# Designing a nanobody against a Bifidobacterium MazG protein

The target was the NTP pyrophosphohydrolase MazG putative catalytic core domain-containing protein from Bifidobacterium.

Target sequence: MNKDKRHAVWRESIEKYGKTMQSIVCMEECSELIQAVSKRLRGKPDATDNLAEEMADVTICLYLLKEMYGITDAQLEEWIERKTARQSKRMQADDPFPKKEDK

Starting nanobody, numbered sequentially along the chain: QVQLVESGGGMVQPGGSLRLSCAASGFTFSDASMSWVRRAPGKGPEWVSSILPKIRLILYADSVKGRFTISRDNAKNTLYLQMNSLKPEDTALYYCAKLRSLREGPPLDWGQGTQVTVSS

Here is the predicted structure of the unmutated complex.
């Protein structure tokens, strides 16, 4: 299924289930990703280790949130670029704990 | 199999109080995110409150904040909704709902509901 068809399915789910409930589902998926990452950090993945599935679920949730709240790809890209440039600058500093200049 | 059974509804005068209960079975209750949803006569479903245990978050619709309290008793597998300062606008069929993840199919499992009627 191509990307546009996938997006159309998830947009339809918003109409069918409603914005409020789909927003709460997105919060639940984020909590499941947190738990999956915690298992990896504790060195205890088990037979139910599902990190890639939880990452896919959260990726779907980001599409849902964009649609529900009118967030554009351009808005996200602008924030990503700003954060990336700041991170690159921080890593060029000699001090591993750079000062908070832009607070 | 998920089973949700609501109780505690009834008729009450404006300003009164009721406590709804939802007996849950067929899933690990302590891990489950739960919601109350209501449907007033002639209207679609309206979300009331949710409790998300994995991130210890409780949420309320603006229309019920300060009047309603969601809680759970994991030892009894029971979800509660304490409703105070009831208004005629709170008249509805109240459903207990289990939130499903995207892996589990449709976003909610529902009970049959319990009727709350607020009138003088």
């Amino acid at each position: 299924m191509n990307k546009d068809k996938r997006h159309a399915v998830w947009r339809e789910s918003i109409e069918k289930y409603g914005k409020t409930m789909q927003s709460i589902v997105c919060m639940e998926e984020c909590s499941e990703l947190i738990q999956a990452v915690s298992k990896r950090l504790r060195g205890k993945p088990d037979a139910t280790d599902n990190l890639a599935e939880e990452m896919a679920d959260v990726t779907i949730c980001l599409y849902l949130l964009k649609e529900m709240y009118g967030i554009t790809d351009a808005q996200l890209e602008e924030w990503i670029e700003r954060k990336t440039a700041r991170q690159s600058k921080r890593m060029q500093a000699d001090d591993p704990f750079p000062k908070k200049e832009d607070k | 199999q998920v089973q949700l059974v609501e109780s505690g509804g009834g008729m009450v005068q404006p300003g009164g109080s009721l406590r709804l209960s939802c007996a849950a079975s067929g899933f690990t209750f302590s891990d489950a995110s739960m919601s109350w949803v209501r449907r007033a006569p002639g209207k679609g479903p309206e979300w009331v409150s949710s409790i998300l245990p994995k991130i210890r978050l409780i949420l309320y619709a603006d229309s019920v904040k300060g009047r309603f309290t969601i809680s759970r008793d994991n030892a009894k597998n029971t979800l509660y909704l304490q409703m105070n300062s009831l208004k005629p606008e709170d008249t509805a069929l109240y459903y207990c709902a289990k939130l499903r993840s995207l892996r589990e199919g449709p976003p909610l499992d529902w009970g049959q509901g319990t009727q709350v009627t607020v009138s003088s």

All structures here were predicted, and every binding outcome was computed from them rather than measured.

## The acidic patch and its hydrophobic borders

The first variant carried R103→L in CDR3, where the arginine had formed salt bridges with target E32, E53 and E54. With leucine in place, the binder appeared in the prediction to match the starting design, which remained the current lead. L103 lay against target W10 and I60, so hydrophobic contact may have made up for the lost charge pairing.

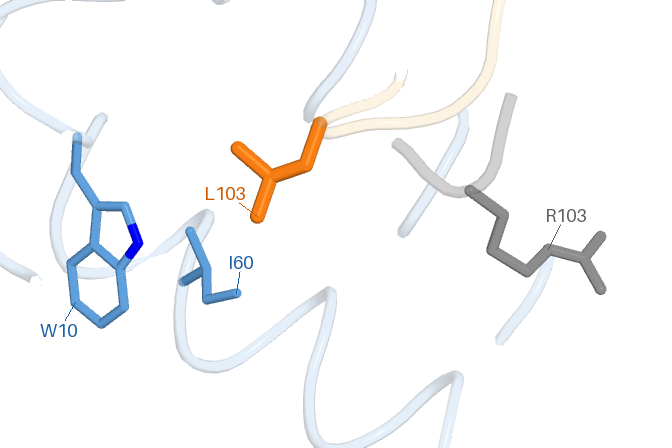
R103→L near target W10 and I60, with the old binder superposed on the new pose, the old side chain gray, the new one orange and target residues blue. Here and below, any dashes link polar atoms that lie close in one sampled model; some don't hold up in repeat predictions, and the text doesn't count them.

Binder S33, in CDR1, had hydrogen-bonded to target E28. When S33→K was introduced, what we saw was looser predicted binding. The variant could not be placed reliably, but lysine's length may have outweighed any attraction to the glutamate.

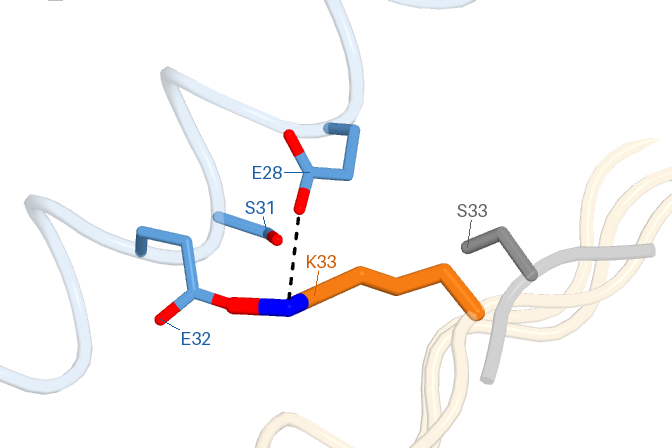
S33→K beside target E28, S31 and E32.

Next came S50→R in CDR2 with L99→G in CDR3. The serine had only grazed target I24, whereas the leucine had rested on target I24, V25 and E28. Modelled binding was greatly diminished by the pair, and the pose was uncertain. Either stripping away a hydrophobic side chain or putting a bulky charge near target I24 could have been responsible.

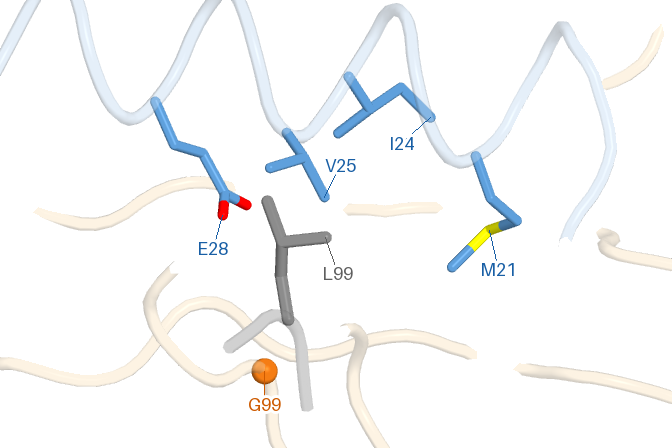
L99→G with target M21, I24, V25 and E28.

L59→V shortened a CDR2 side chain that had leaned on target M27. With this mutation, predicted affinity stayed about where it was, and the lead was kept. Valine scarcely reached the methionine, suggesting that the contact was dispensable, although new ones, including binder I55 against target I34, may have compensated.

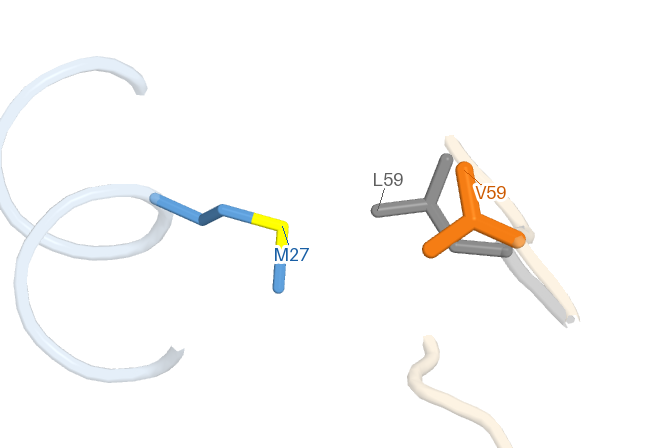
L59→V near target M27, with the old binder superposed on the new pose.

K54→T in CDR2 came with P106→W in CDR3. The lysine had made salt bridges to target E28 and E32 and touched S31 and Q35, while the proline had brushed target Y17. With both mutations present, the binder's modelled hold loosened. No dependable pose emerged, leaving lost charge pairing and tryptophan's bulk as possible causes.

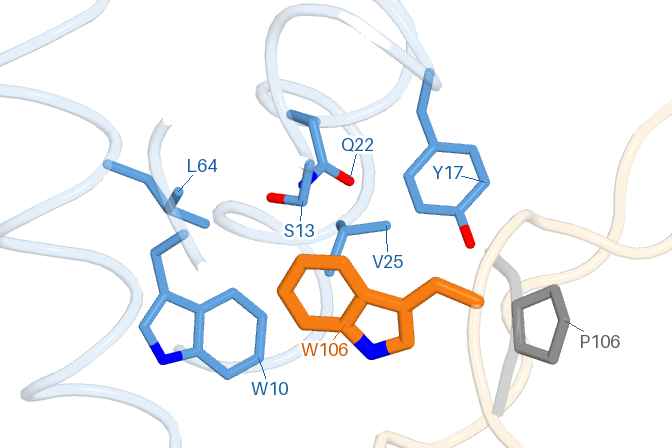
P106→W with target W10, S13, Y17, Q22, V25 and L64.

L59→F changed the contact with target M27, and its CDR3 partner, L102→T, replaced a leucine nestled among target W10, V25, E29, D57 and I60, its backbone hydrogen-bonded to E29. With these in place, the binder was predicted to underperform the current lead. Its placement was unclear. Small, polar threonine would plausibly fill the leucine's site poorly, though the phenylalanine may also have contributed.

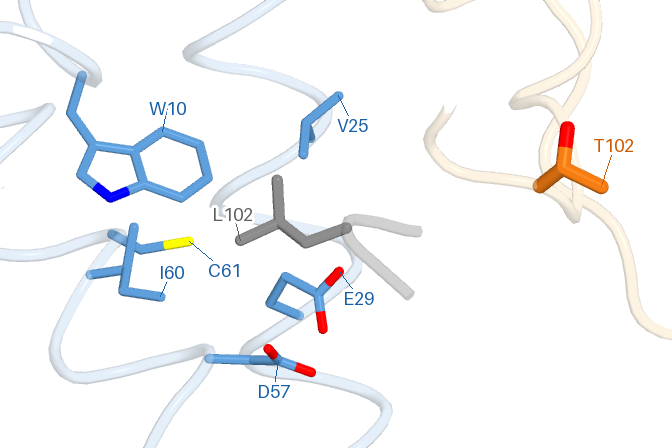
L102→T among target W10, V25, E29, D57, I60 and C61, with the variant superposed on the earlier pose.

S33→D and L59→A altered the hydrogen-bond partner of target E28 and the leucine against target M27. On their introduction, we saw roughly steady predicted binding, and neither was kept. The pose shifted: binder D33 hydrogen-bonded to target S31 despite the like charges of E28 and E32 nearby, while binder A59 made no consistent contact. New backbone hydrogen bonds from binder P45 and G105 to target T20 and Y17, respectively, may have offset the repulsion.

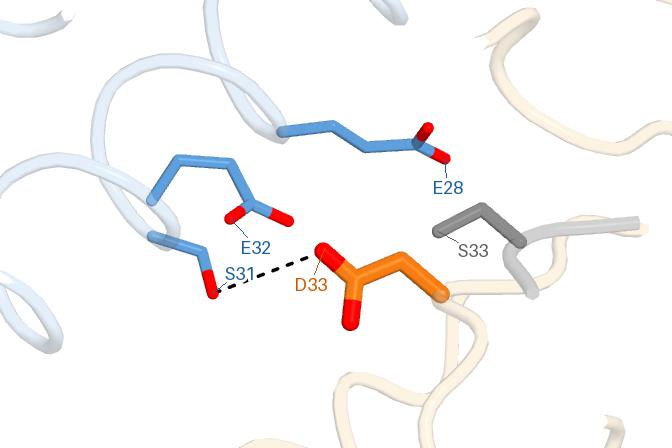
S33→D beside target E28, S31 and E32.

S33→I was examined with R100→L in CDR3, replacing the serine bonded to target E28 and an arginine that had skimmed target V25. Computed binding was reduced by the combination. The geometry was unreliable, but isoleucine cannot make a side-chain hydrogen bond, which offered one explanation without excluding the second mutation.

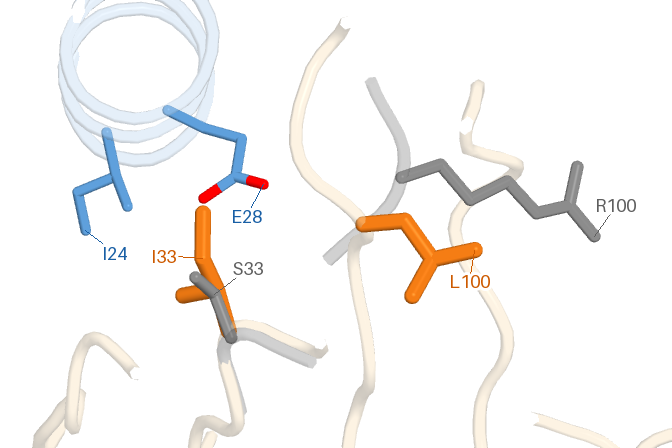
S33→I and R100→L with target I24 and E28, the variant superposed on the earlier pose.

R103→M and P107→I replaced the arginine paired with target E32, E53 and E54 and a CDR3 proline lying on target Y17. In this case, predicted affinity decreased. There was no trustworthy pose to inspect. Since leucine had been tolerated at binder position 103, losing the rigid proline was the likelier cause, though it was never tested alone.

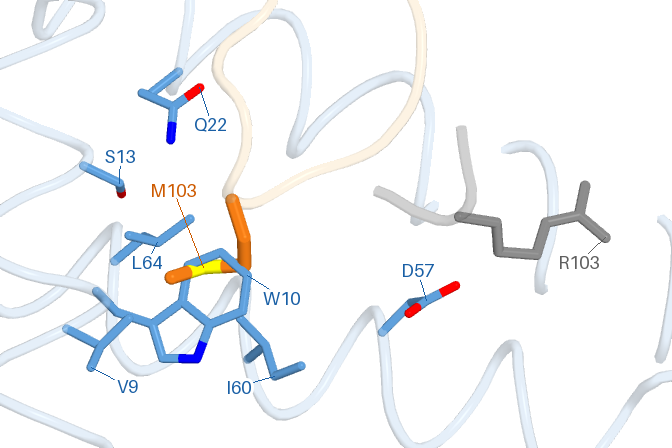
R103→M with target V9, W10, S13, Q22, D57, I60 and L64, the variant superposed on the earlier pose.

## The helical face around target I24, M27 and E28

L52→Y put an aromatic ring in CDR2 where leucine had contacted target I24 and M27. With tyrosine present, the binder's predicted hold tightened, and this variant became the current lead. Y52 lay across target M27 and S31. Binder framework residue P45 gained contact with target T20 and M21, including a backbone hydrogen bond to T20, as binder W47 left those residues and binder K54 lost its bridge to target E28. The larger ring seemed to reseat the binder along the helix.

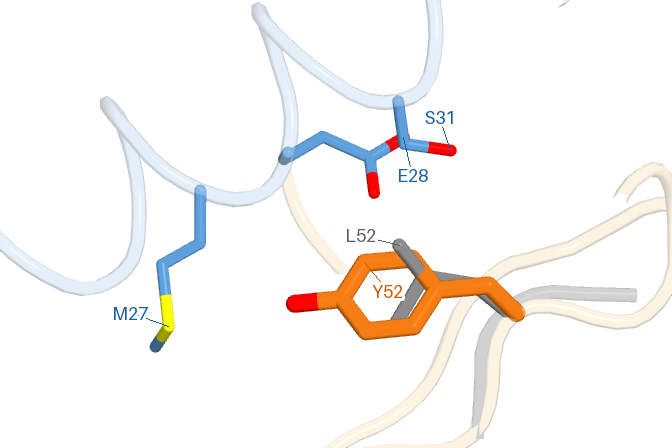
L52→Y with target M27, E28 and S31, the old binder superposed on the new pose.

In that lead, binder L99 rested on target E28, and binder R103 paired with target D57. With L99→I and R103→S in place, the binder was predicted to outbind the lead, and both were carried forward. I99 reached target I24 as well as E28, S103 only grazed target W10, and binder P106 settled against target Y17. The branched isoleucine may have fitted the helix better, but its effect could not be separated from the serine's.

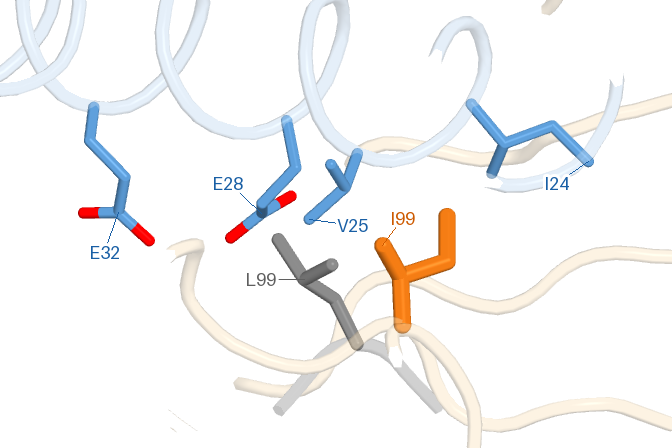
L99→I with target I24, V25, E28 and E32.

Y52→L removed the ring from target M27 and S31, while S101→P changed a CDR3 serine lightly touching target V25 and E29. When both were introduced, we saw looser modelled binding. L52 made only glancing contacts, and P101 just reached target E29. Losing the ring was a plausible cause, given its earlier benefit alone, though proline could also have strained the loop.

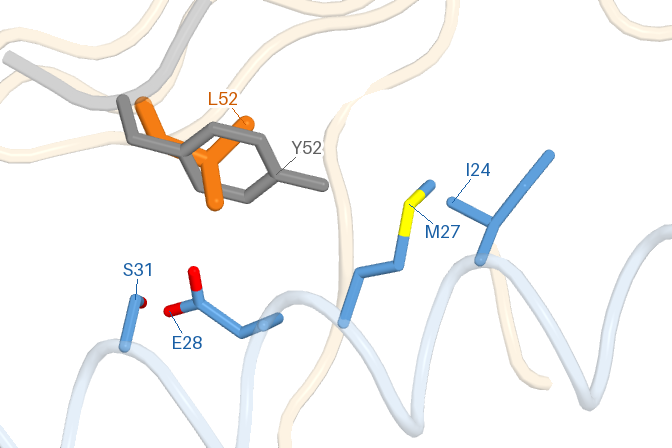
Y52→L with target I24, M27, E28 and S31.

S33→G was examined alongside L108→T, affecting the serine bonded to target E28 and a CDR3 leucine against target M21 and I24. Predicted binding was weakened by them. Glycine lost the hydrogen bond, threonine retained only M21, and binder P107 came away from that methionine. Either the polar loss or the thinner hydrophobic cover could have mattered.

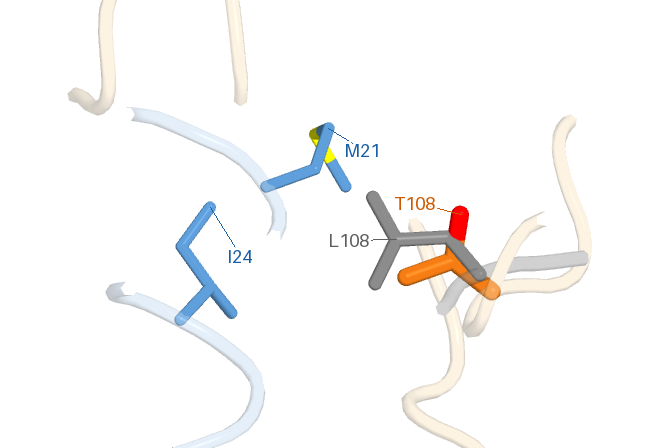
L108→T beside target M21 and I24.

R100→F replaced an arginine at the fringe of target V25 and E28. With this mutation, computed affinity stayed essentially put, and the lead was unchanged. Phenylalanine remained just as peripheral, suggesting that a ring had little to engage there.

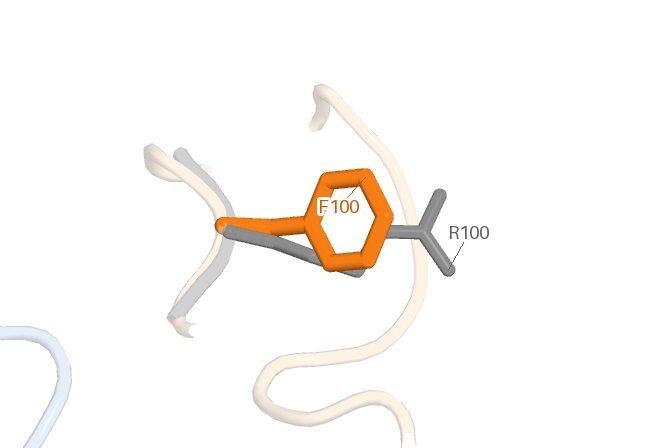
R100→F, with no target residue near enough to be drawn.

Y52→L and P106→G removed the tyrosine on target M27 and S31 and the proline on target Y17. With both present, the binder's predicted grip slackened. Neither new residue kept a stable contact, and binder P107 and L108 lost touch with target M21 and I24, respectively. A more flexible CDR3 may have compounded the loss of the aromatic ring.

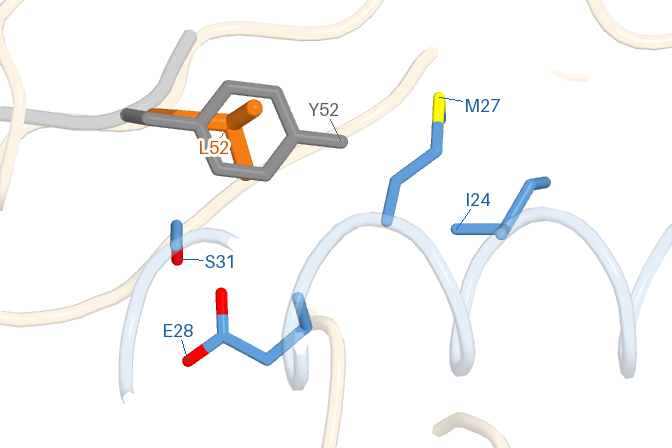
Y52→L beside target I24, M27, E28 and S31.

## CDR2 and CDR3 along target M21 to E32

P53→V changed a CDR2 proline with no persistent target contact, and S101→H changed the serine skimming target V25 and E29. With these in place, the binder appeared in the model to outbind the current lead, and replaced it. H101 hydrogen-bonded to target E32, while V53 still made no lasting contact. Binder Y52 gained a hydrogen bond to the backbone of target I24 and contact with E28, and binder K54 regained its E28 salt bridge. Histidine's reach probably helped, but valine might also have repositioned its CDR2 neighbours.

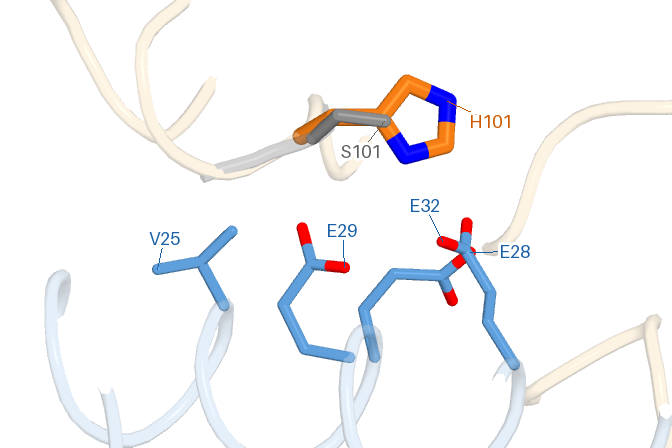
S101→H with target V25, E28, E29 and E32.

Y52→W and S103→I replaced the tyrosine, now bonded to the target I24 backbone and lying on M27 and E28, and the serine grazing target W10. Once they were introduced, we saw far looser predicted binding. W52 covered target M27, E28 and S31 without that hydrogen bond, and I103 hardly reached target D57. Binder W47, K54 and I99 each lost contacts, so the larger ring may have disturbed the fit, although isoleucine could have shared the blame.

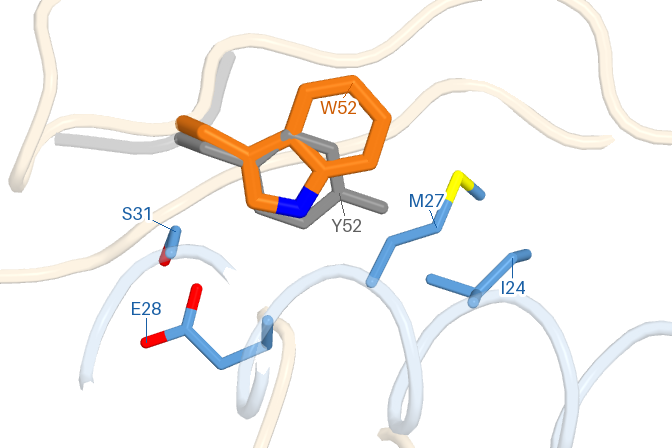
Y52→W with target I24, M27, E28 and S31.

Y52→L was examined with L108→E, changing that same tyrosine and the leucine on target M21 and I24. Modelled binding was sharply diminished. L52 kept only target M27, E108 found no steady partner, and binder K54 lost its bridge to target E28. A carboxylate is costly to bury against hydrophobic residues, which probably added to the loss of tyrosine.

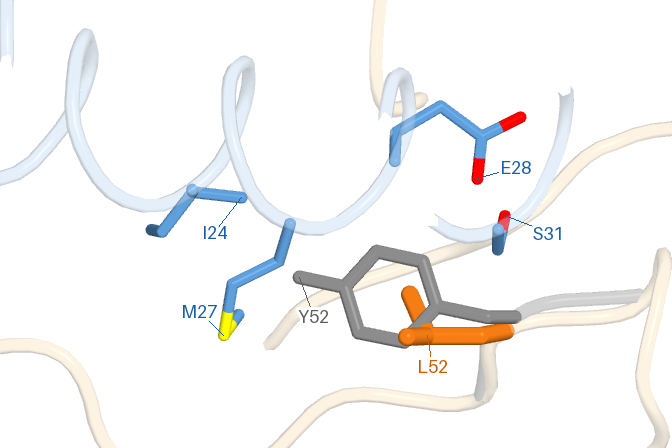
Y52→L near target I24, M27, E28 and S31.

## The whole interface

The best design overall carried L52→Y, P53→V, L99→I, S101→H and R103→S. It was predicted to bind far better than the starting nanobody, with a confidently modelled interface.

Final sequence: QVQLVESGGGMVQPGGSLRLSCAASGFTFSDASMSWVRRAPGKGPEWVSSIYVKIRLILYADSVKGRFTISRDNAKNTLYLQMNSLKPEDTALYYCAKIRHLSEGPPLDWGQGTQVTVSS

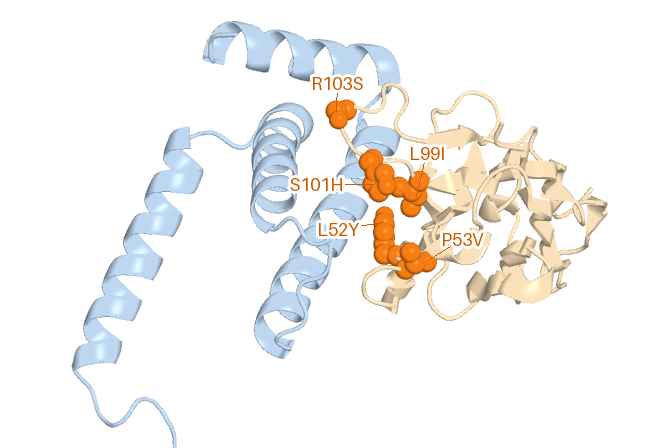
The final complex, with the target pale blue, the binder pale orange and side chains that differ from the start as orange spheres.

The predictions favored hydrophobic cover over target Y17, M21, I24 and V25, supplied by binder I99, P106, P107 and L108, with framework P45, W47 and W110 alongside. Binder L102 extended that cover to target W10 and I60. The clearest single preference was tyrosine at binder position 52, offering a ring for target M27 and E28 and a hydrogen bond to the I24 backbone.

At target E28 and E32, the favored designs presented polar partners: a small hydrogen-bonding side chain at binder position 33, lysine at 54 and histidine at 101, the last tested only together with V53. Binder positions 59 and 100 tolerated some change, and position 103 did not need its salt bridges.

The predictions argued against leucine or tryptophan at binder position 52, glycine or bulky residues at 33, losing the lysine at 54, small or polar replacements at 99, 102 and 108, and replacing the prolines at 106 and 107. Most of those warnings came from paired mutations, so they applied more firmly to the combinations than to any one residue.